# Reading an antibody interface with a helix-turn-helix protein

The target is a helix-turn-helix protein from Mucilaginibacter.

Target sequence: MSEETRKQQLILLGKHLEALRKRQDLSFRKMAQRCEIDASDIRRYENGEINMSFFTLLELAKGLDIPLKELMTF

Starting antibody Fv, numbered sequentially along each chain: VH: EVQLVQSGAEVKKPGASVKVSCKASGYTFTDYAMHWVRQAPGQGLEWIGGIVPLLGITKYRQKFQGRVTMTADTSTSTVYMELSSLRSEDTAVYYCARPLDKSYFPGGYAAFGVWGQGTLVTVSS VL: DVQVTQSPSSLSASVGDRVTITCRSSQSLKFGRNYNLLSWYLHKPGKAPQLLIYDASKRASGVPDRFSGSGSGTDFTLTISSLQPEDFATYYCMQERSAPITFGQGTKVEIK

This is the structural model for those sequences.
Amino acid sequence: MSEETRKQQLILLGKHLEALRKRQDLSFRKMAQRCEIDASDIRRYENGEINMSFFTLLELAKGLDIPLKELMTF
Amino acid sequence: EVQLVQSGAEVKKPGASVKVSCKASGYTFTDYAMHWVRQAPGQGLEWIGGIVPLLGITKYRQKFQGRVTMTADTSTSTVYMELSSLRSEDTAVYYCARPLDKSYFPGGYAAFGVWGQGTLVTVSS
Amino acid sequence: DVQVTQSPSSLSASVGDRVTITCRSSQSLKFGRNYNLLSWYLHKPGKAPQLLIYDASKRASGVPDRFSGSGSGTDFTLTISSLQPEDFATYYCMQERSAPITFGQGTKVEIK
């Protein structure tokens, strides 16, 4: 997978994450209160800046109060 | 003002293909999925599938899988839906529809706030 | 697949009547803690569908306040508090919680 393709996938996942968070009217701070991820890191994930680990994805799903499967269907 | 303008009516024979266009204006095209919904005469609304123009990611209802192709042209802000191997039961009005909110999943999270005017596709022998 | 079923299939009512249409989902439509991904549409012959209600209870911009939505989980209701002549149409619920997106069968509201 090319570096460009990897970056585009991170951007898509980040935008999906943002859309799901905003659909619940959650701020970064409110979402961070539900899981073990700092609010600033949630912002960076939404911006496609970081390749997320599996355990990060589990924590993001916890913060959104949805099954991981739904975060991953983008 | 957000608008979706579709291509004109089509008359096709069984076995042919049809390609319907949906030109978007008034918003950032790559920030929203585009969905296609049809209504056959005397029937209810039926979702066909969706596309996320940002990366061309698609999701189709299983009954259309293998016969439908959705594409997006970001340079013209236009989505296309092509349906092949047409049958008489494909006679319907076809609508493009956009979610109210920014969306990057082609199969959900999408209350359809904006609709195209519809395109009648008639399949007759 | 998630199925949504409307009741009734049709009804006749007079101007000024209160009209209630129900939508039942085969699976919960909850999203997160407090959201339900169900929307209601009005459809008249020759026109595109029109969004009335989203997230089960939120009125879309420009929709008169005689239209209201309620419910959660699997059971949802659209209410028209005082039916007007322009409300003659077919009404659809739609679940957007999971693919494939599915519509109810429709409820035709006829004005007496």

Nothing here is measured in a lab: both the structures and the effect of each substitution are computed predictions.

## CDR-H3 and the neighboring VL loops

What does VH p.Tyr104Leu do in CDR-H3? It is computed to be unfavorable, so the starting design remains the baseline. The tyrosine rests against target Lys15, whereas the leucine variant cannot be placed on the target with confidence. A broad ring may cover the lysine's hydrocarbon stem better than a shorter, branched side chain can.

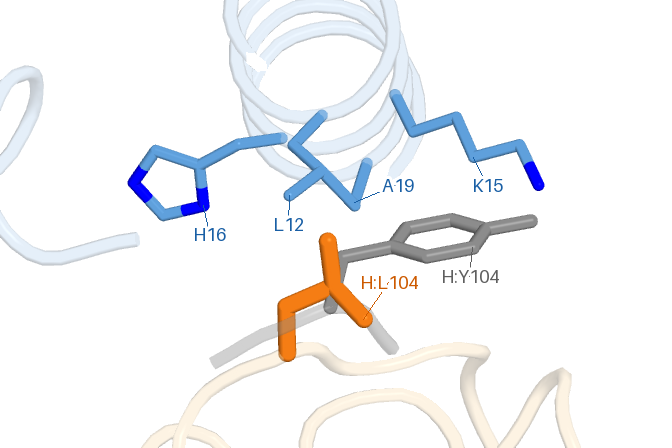
VH p.Tyr104Leu, with the old side chain gray, the new one orange, and target Leu12, Lys15, His16 and Ala19 blue. Each close-up shows one of several predicted models, with close polar atoms joined by dashes; the text goes by what most predictions agree on, which may be fewer bonds.

How does VL p.Gly32Asn + p.Glu96Asp fare? The pair is a predicted loss. In the baseline, VL Gly32 of CDR-L1 grazes target Gln24, Leu64, Asp65 and Ile66, and VL Glu96 of CDR-L3 forms a salt bridge with target Arg23. The variant gives no reliable complex. Asparagine could crowd a tight spot, or the shorter aspartate could fall short of the arginine, but this trial cannot separate the two.

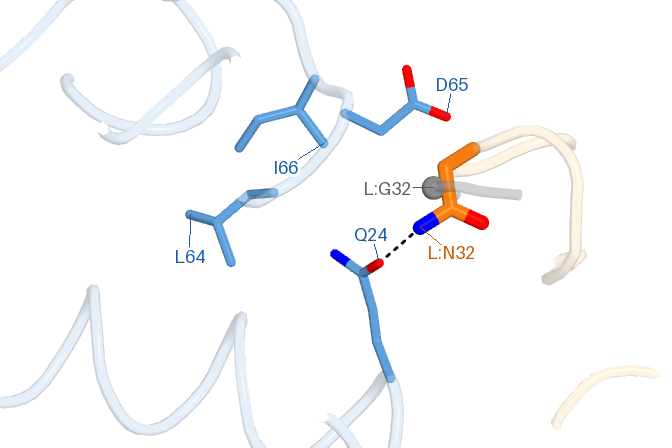
VL p.Gly32Asn beside target Gln24, Leu64, Asp65 and Ile66.

What happens when VH p.Asp101His trades a CDR-H3 acid for a ring? The result is a large predicted gain, and it becomes the baseline. Despite its complementary charge, the aspartate hardly reaches target Arg23, while histidine both lies against the arginine and hydrogen-bonds to it. With VL Asp55 and Glu96 already supplying negative charge, close packing may be worth more here than another acid.

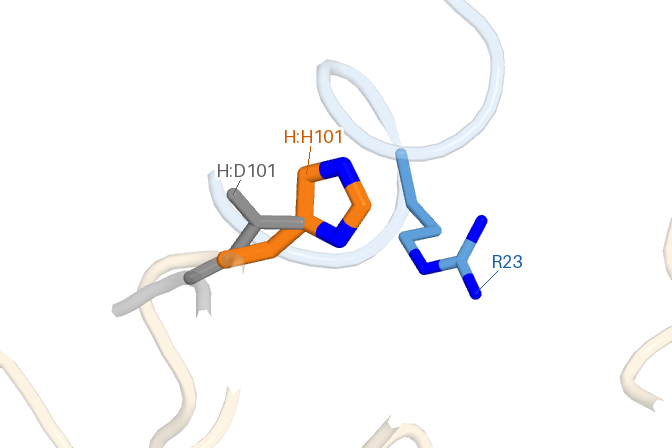
VH p.Asp101His next to target Arg23.

One position along, what comes of VH p.Lys102Tyr? This substitution is computed to be unfavorable and is dropped. Lysine and tyrosine alike only brush target Ala19, so the ring adds no real contact. Meanwhile VH His101 loses its hydrogen bond to target Arg23, and VH Tyr104 comes away from target Ala19, suggesting an indirect effect on the loop's shape.

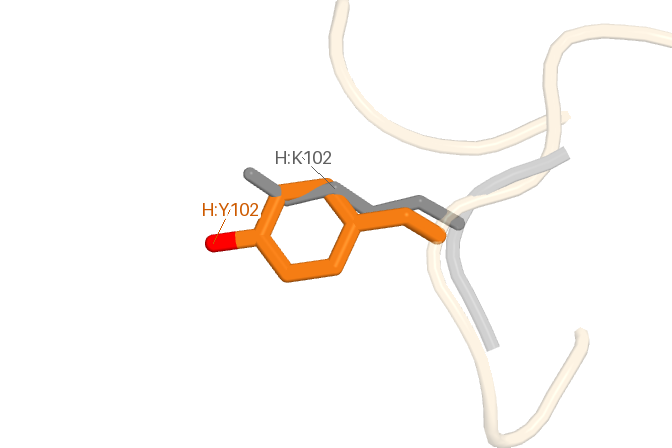
VH p.Lys102Tyr, with no target residue near enough to draw.

## CDR-H2 and target Leu12 and Lys15

How does the interface respond to VH p.Leu54Ser in CDR-H2? It shows a predicted loss, and the leucine stays. Leucine leans on target Lys15, but the small, polar serine finds no lasting contact, so the missing nonpolar surface is a likely cause. CDR-H3 changes too: VH Tyr109 gains a backbone hydrogen bond with target Arg23, while VH His101 loses its bond to that residue and VH Tyr104 leaves target Ala19.

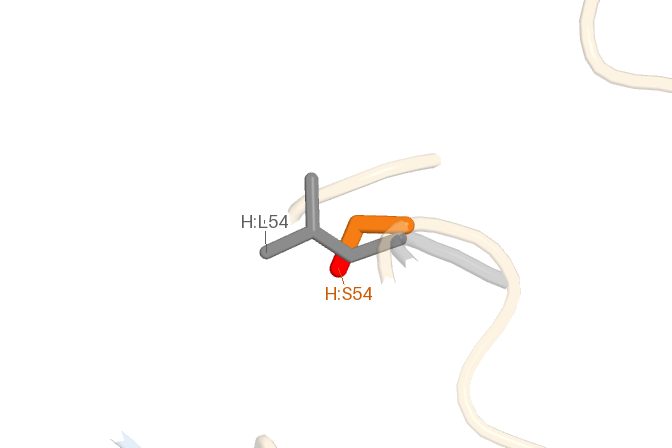
VH p.Leu54Ser, with the old binder laid onto the new pose and no target residue close enough to show.

And what of the adjacent leucine, in VH p.Leu55Gly? This is computed to be strongly favorable and joins VH His101 in the baseline. VH Leu55 sits against target Leu12, which glycine scarcely touches, but VH Leu54 now takes up that contact. Removing the side chain may give the loop the room or flexibility to seat its neighbor better. A residue can touch the target and still be a poor fit.

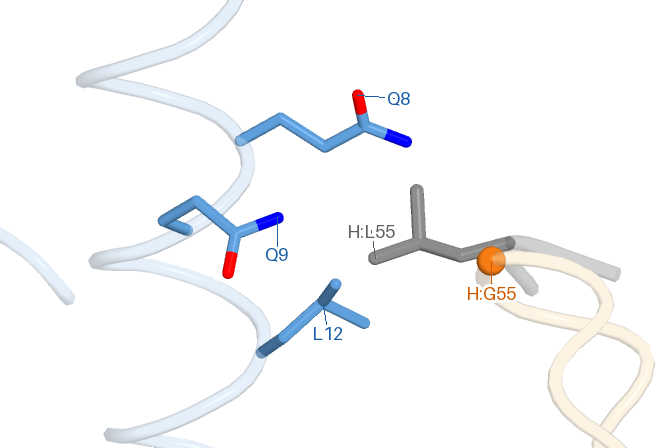
VH p.Leu55Gly near target Gln8, Gln9 and Leu12.

## The surface around target Arg23 and Gln24

What follows from VL p.Gly32Ile + p.Arg33Glu in CDR-L1? Together they are computed to be unfavorable, and neither is kept. Isoleucine meets target Gln24 and Leu26 more fully than glycine meets its surroundings. Glutamate, however, makes no stable contact, giving up the arginine's packing against target Arg34 and its salt bridge to target Asp65.

VL Phe31 also withdraws from target Leu20 and Arg23, and the VH His101 hydrogen bond disappears. New packing by VH Ile57 and Phe105 apparently does not compensate.

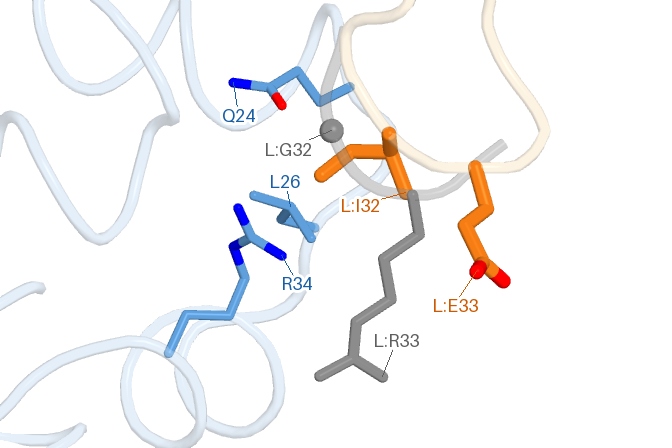
VL p.Gly32Ile + p.Arg33Glu with target Gln24, Leu26 and Arg34, the old binder laid onto the new pose.

What if VH p.Tyr109Gly + VL p.Asp55Gly puts glycine into both CDR-H3 and CDR-L2? A large predicted loss follows, leaving the baseline unchanged. The tyrosine covers target Leu20 and the aspartate pairs with the charge of target Arg23. Without them, no trustworthy arrangement of the complex emerges. Either missing interaction, or both, could be responsible.

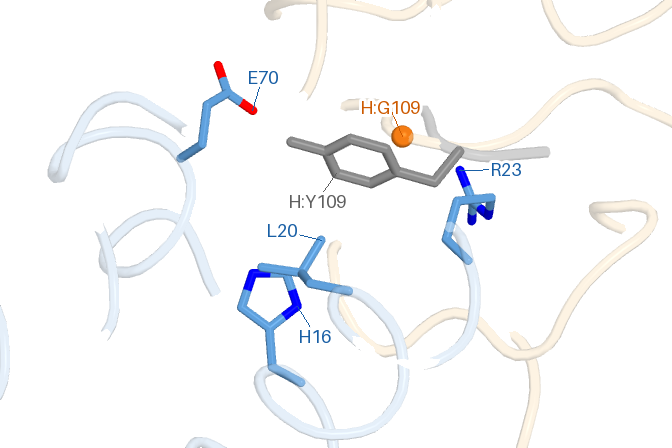
VH p.Tyr109Gly among target His16, Leu20, Arg23 and Glu70.

Where does VL p.Phe31Ser leave the design? It is computed to be strongly unfavorable and is set aside. This CDR-L1 phenylalanine nestles among target Leu20, Arg23, Gln24 and Ile66, and with serine the antibody's placement becomes uncertain. The ring probably fills a patch of nonpolar side chains and the stems of polar ones, which serine is too small to cover.

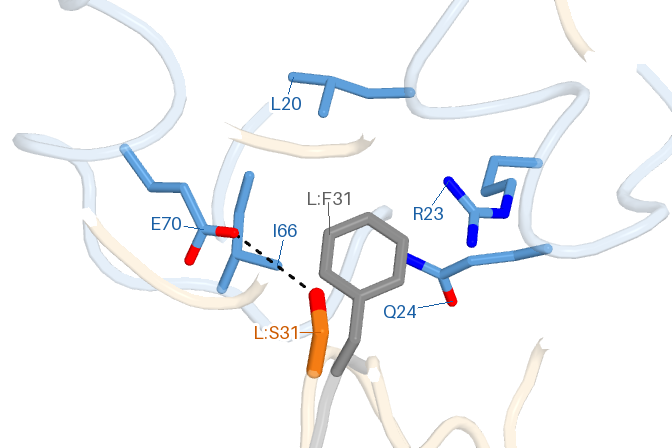
VL p.Phe31Ser with target Leu20, Arg23, Gln24, Ile66 and Glu70.

In the same loop, what is the effect of VL p.Arg33His + p.Tyr35Phe? It is a predicted gain, and both substitutions enter the baseline. VL Arg33 forms a salt bridge with target Asp65 but also presses close to the like charge of target Arg34, which histidine only skims. At VL position 35, phenylalanine gives up tyrosine's hydrogen bond to the backbone of target Gln24 and rests against both Gln24 and Asp25.

Elsewhere, VH Phe105 gains contact with target His16 and Glu70, and VH Pro106 with target Thr73. Target Arg23 loses its hydrogen bond with VH His101 and its salt bridge with VL Glu96, and VL Phe31 leaves target Leu20. Reduced repulsion and new packing may outweigh those costs, though neither substitution can be credited alone.

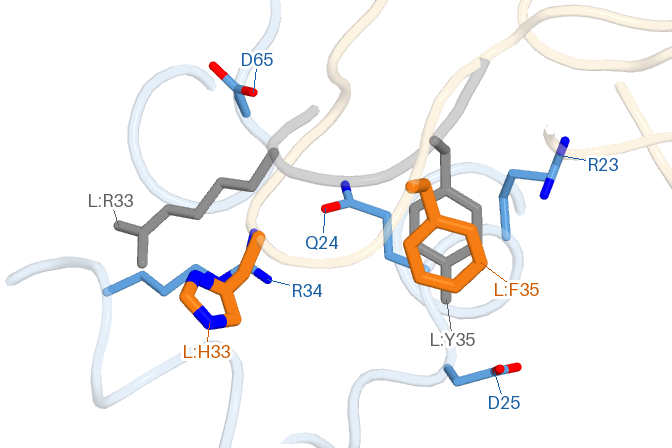
VL p.Arg33His + p.Tyr35Phe beside target Arg23, Gln24, Asp25, Arg34 and Asp65.

## The VH loops along target Leu12 to Ala19

How does VH p.Tyr104Leu behave on this baseline? Here it brings a large predicted loss, so tyrosine is retained. The ring spans target Lys15, His16 and Ala19, while leucine holds only Lys15. VH Phe105 and Pro106 also part from target Thr73, although contacts appear elsewhere, including a salt bridge from VL Arg97 to target Glu70. Nonpolar character seems insufficient without the reach to cross a turn of the helix.

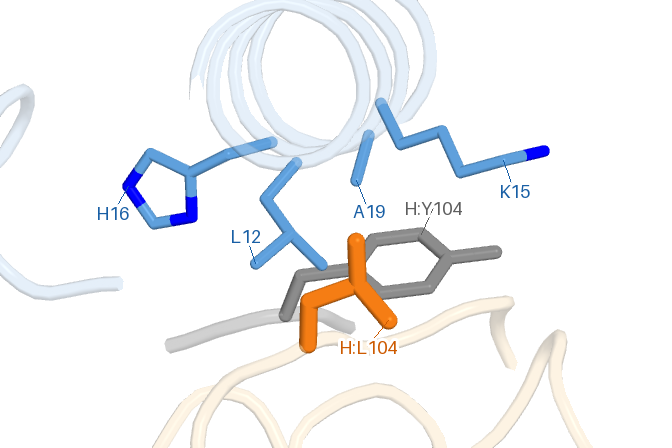
VH p.Tyr104Leu facing target Leu12, Lys15, His16 and Ala19.

What about polar side chains in both chains, with VH p.Tyr104Thr + VL p.Phe35Glu? The combination is computed to be strongly unfavorable and is not carried forward. Threonine keeps contact with target Lys15 and His16, even hydrogen-bonding to the latter, but misses Ala19. Glutamate stays on target Gln24 and loses Asp25, whose charge may repel it. VL His33 gains hydrogen bonds too, yet the added polar contacts seem a poor exchange for one or both rings.

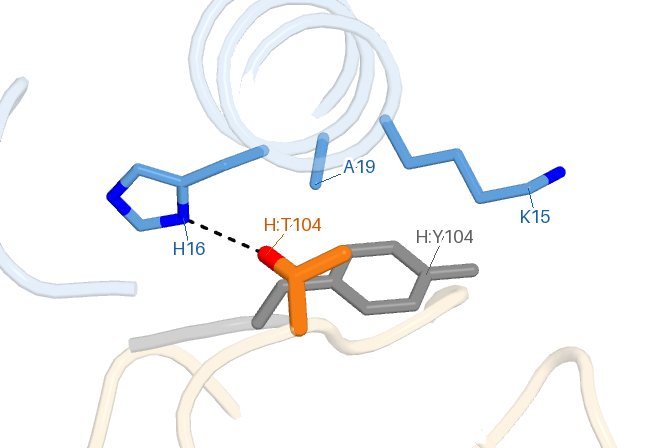
VH p.Tyr104Thr against target Lys15, His16 and Ala19.

What does a long, charged side chain do in VH p.Ser103Lys? It produces a large predicted loss, and serine stays. Both residues only graze target Ala19, so the local contacts do not explain the result. Farther away, VH Pro106 leaves target Thr73, VH Tyr109 leaves target Ile66, and VL Gly32 loses a backbone hydrogen bond with target Asp65. This may reflect a change in how CDR-H3 is seated.

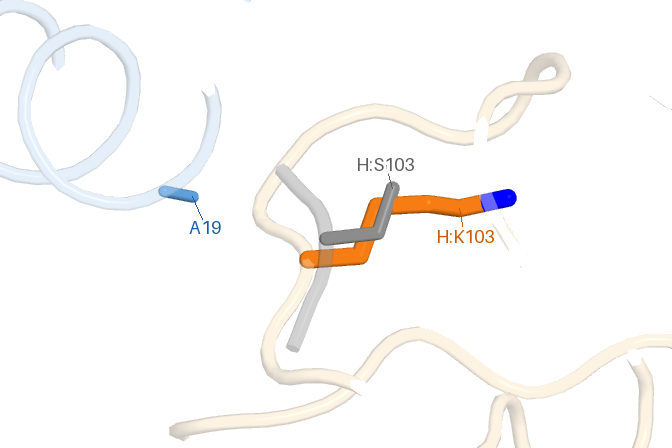
VH p.Ser103Lys near target Ala19.

How does an acid fare opposite target Lys15, in VH p.Tyr104Asp? It is computed to be strongly unfavorable, and the baseline stands. Charge pairing is conceivable, but tyrosine's coverage of target Lys15, His16 and Ala19 gives way to a complex too uncertain to interpret. Like leucine and threonine, aspartate lacks the broad aromatic surface that this position appears to need.

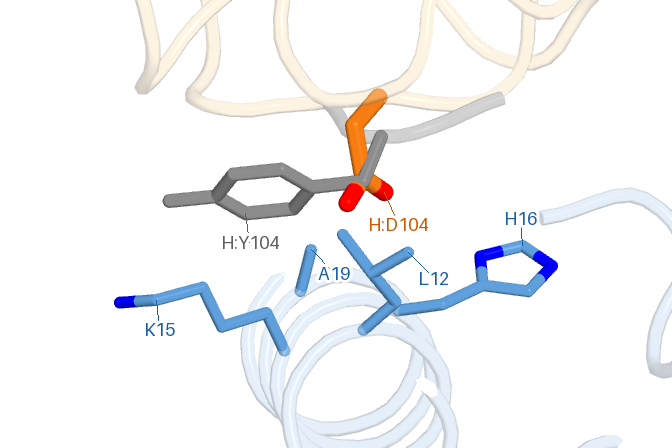
VH p.Tyr104Asp laid onto the earlier design's pose, with target Leu12, Lys15, His16 and Ala19.

What results from changing CDR-H2 and CDR-H3 together through VH p.Leu54Met + p.Pro106His? The outcome is a large predicted loss, and both are discarded. Methionine preserves leucine's contacts with target Leu12 and Lys15, whereas histidine retains little of proline's contact with target Thr73. VH Phe105 and Tyr109 lose their packing against target Glu70, while VL Lys58 and Arg97 gain salt bridges. The pattern suggests that proline's rigidity supports CDR-H3, but the methionine cannot be ruled out as a cause.

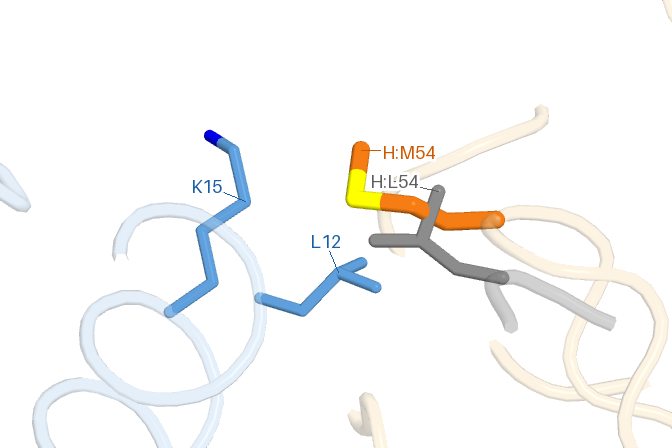
VH p.Leu54Met beside target Leu12 and Lys15.

How do the same loops take larger residues in VH p.Gly55Leu + p.Ser103Tyr? This pair is computed to be strongly unfavorable and is not kept. Leucine regains its contact with target Leu12, while tyrosine, like serine, hardly meets target Ala19. The antibody shifts, gaining some VL contacts but separating VH Leu54 from target Leu12, VH Ile57 from target Phe74, and VH Tyr104 from target His16. Added bulk at either position could contribute, in line with the earlier single substitutions.

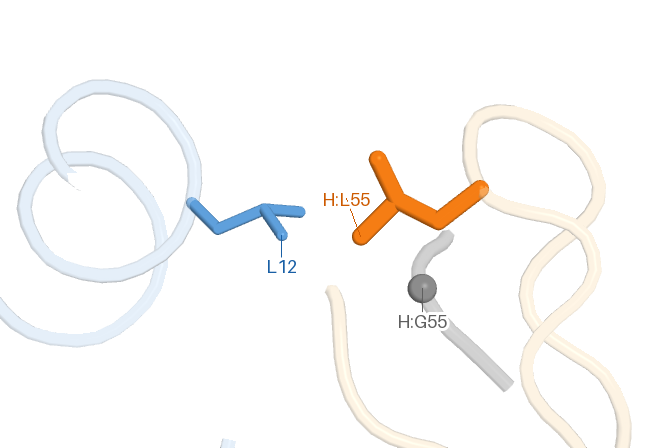
VH p.Gly55Leu next to target Leu12.

## The interface as a whole

The best design overall carries VH p.Leu55Gly + p.Asp101His and VL p.Arg33His + p.Tyr35Phe. It represents a large predicted gain over the start, and its interface is modelled with confidence.

Its sequence is: VH: EVQLVQSGAEVKKPGASVKVSCKASGYTFTDYAMHWVRQAPGQGLEWIGGIVPLGGITKYRQKFQGRVTMTADTSTSTVYMELSSLRSEDTAVYYCARPLHKSYFPGGYAAFGVWGQGTLVTVSS VL: DVQVTQSPSSLSASVGDRVTITCRSSQSLKFGHNFNLLSWYLHKPGKAPQLLIYDASKRASGVPDRFSGSGSGTDFTLTISSLQPEDFATYYCMQERSAPITFGQGTKVEIK

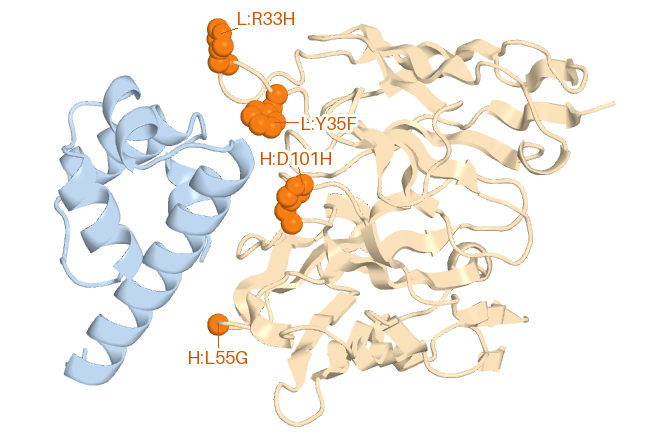
The whole final complex, with the target pale blue, the binder pale orange and the side chains that differ from the start as orange spheres.

The predictions favor broad side chains laid along the target helix from Leu12 to Gln24. VH Leu54 supplies nonpolar contact with target Leu12 and Lys15, VH Tyr104 spreads its ring over target Lys15, His16 and Ala19, and VL Phe31 covers target Arg23, Gln24 and Ile66. Histidine is preferred to aspartate at VH position 101, against target Arg23. That arginine also pairs with VL Asp55, and VH Tyr109 covers nearby target Leu20, although these binder residues are tested only together.

Toward the target's C-terminus, the favored design uses VH Ile57, Phe105 and Pro106 around target Thr73, with VL Gly32 and Arg97 making polar contacts to target Asp65. None of these is tested alone. In CDR-L1, VL His33 and Phe35 are preferred as a pair, plausibly in part because they keep positive charge away from target Arg34.

The predictions also favor small residues at the margins, namely glycine at VH position 55 and serine at VH position 103, and they prefer lysine to tyrosine at VH position 102. They argue against adding bulk at those margins, shrinking VH Leu54, or trading the contacting aromatic rings for smaller side chains, even when a new hydrogen bond or charge pair looks possible.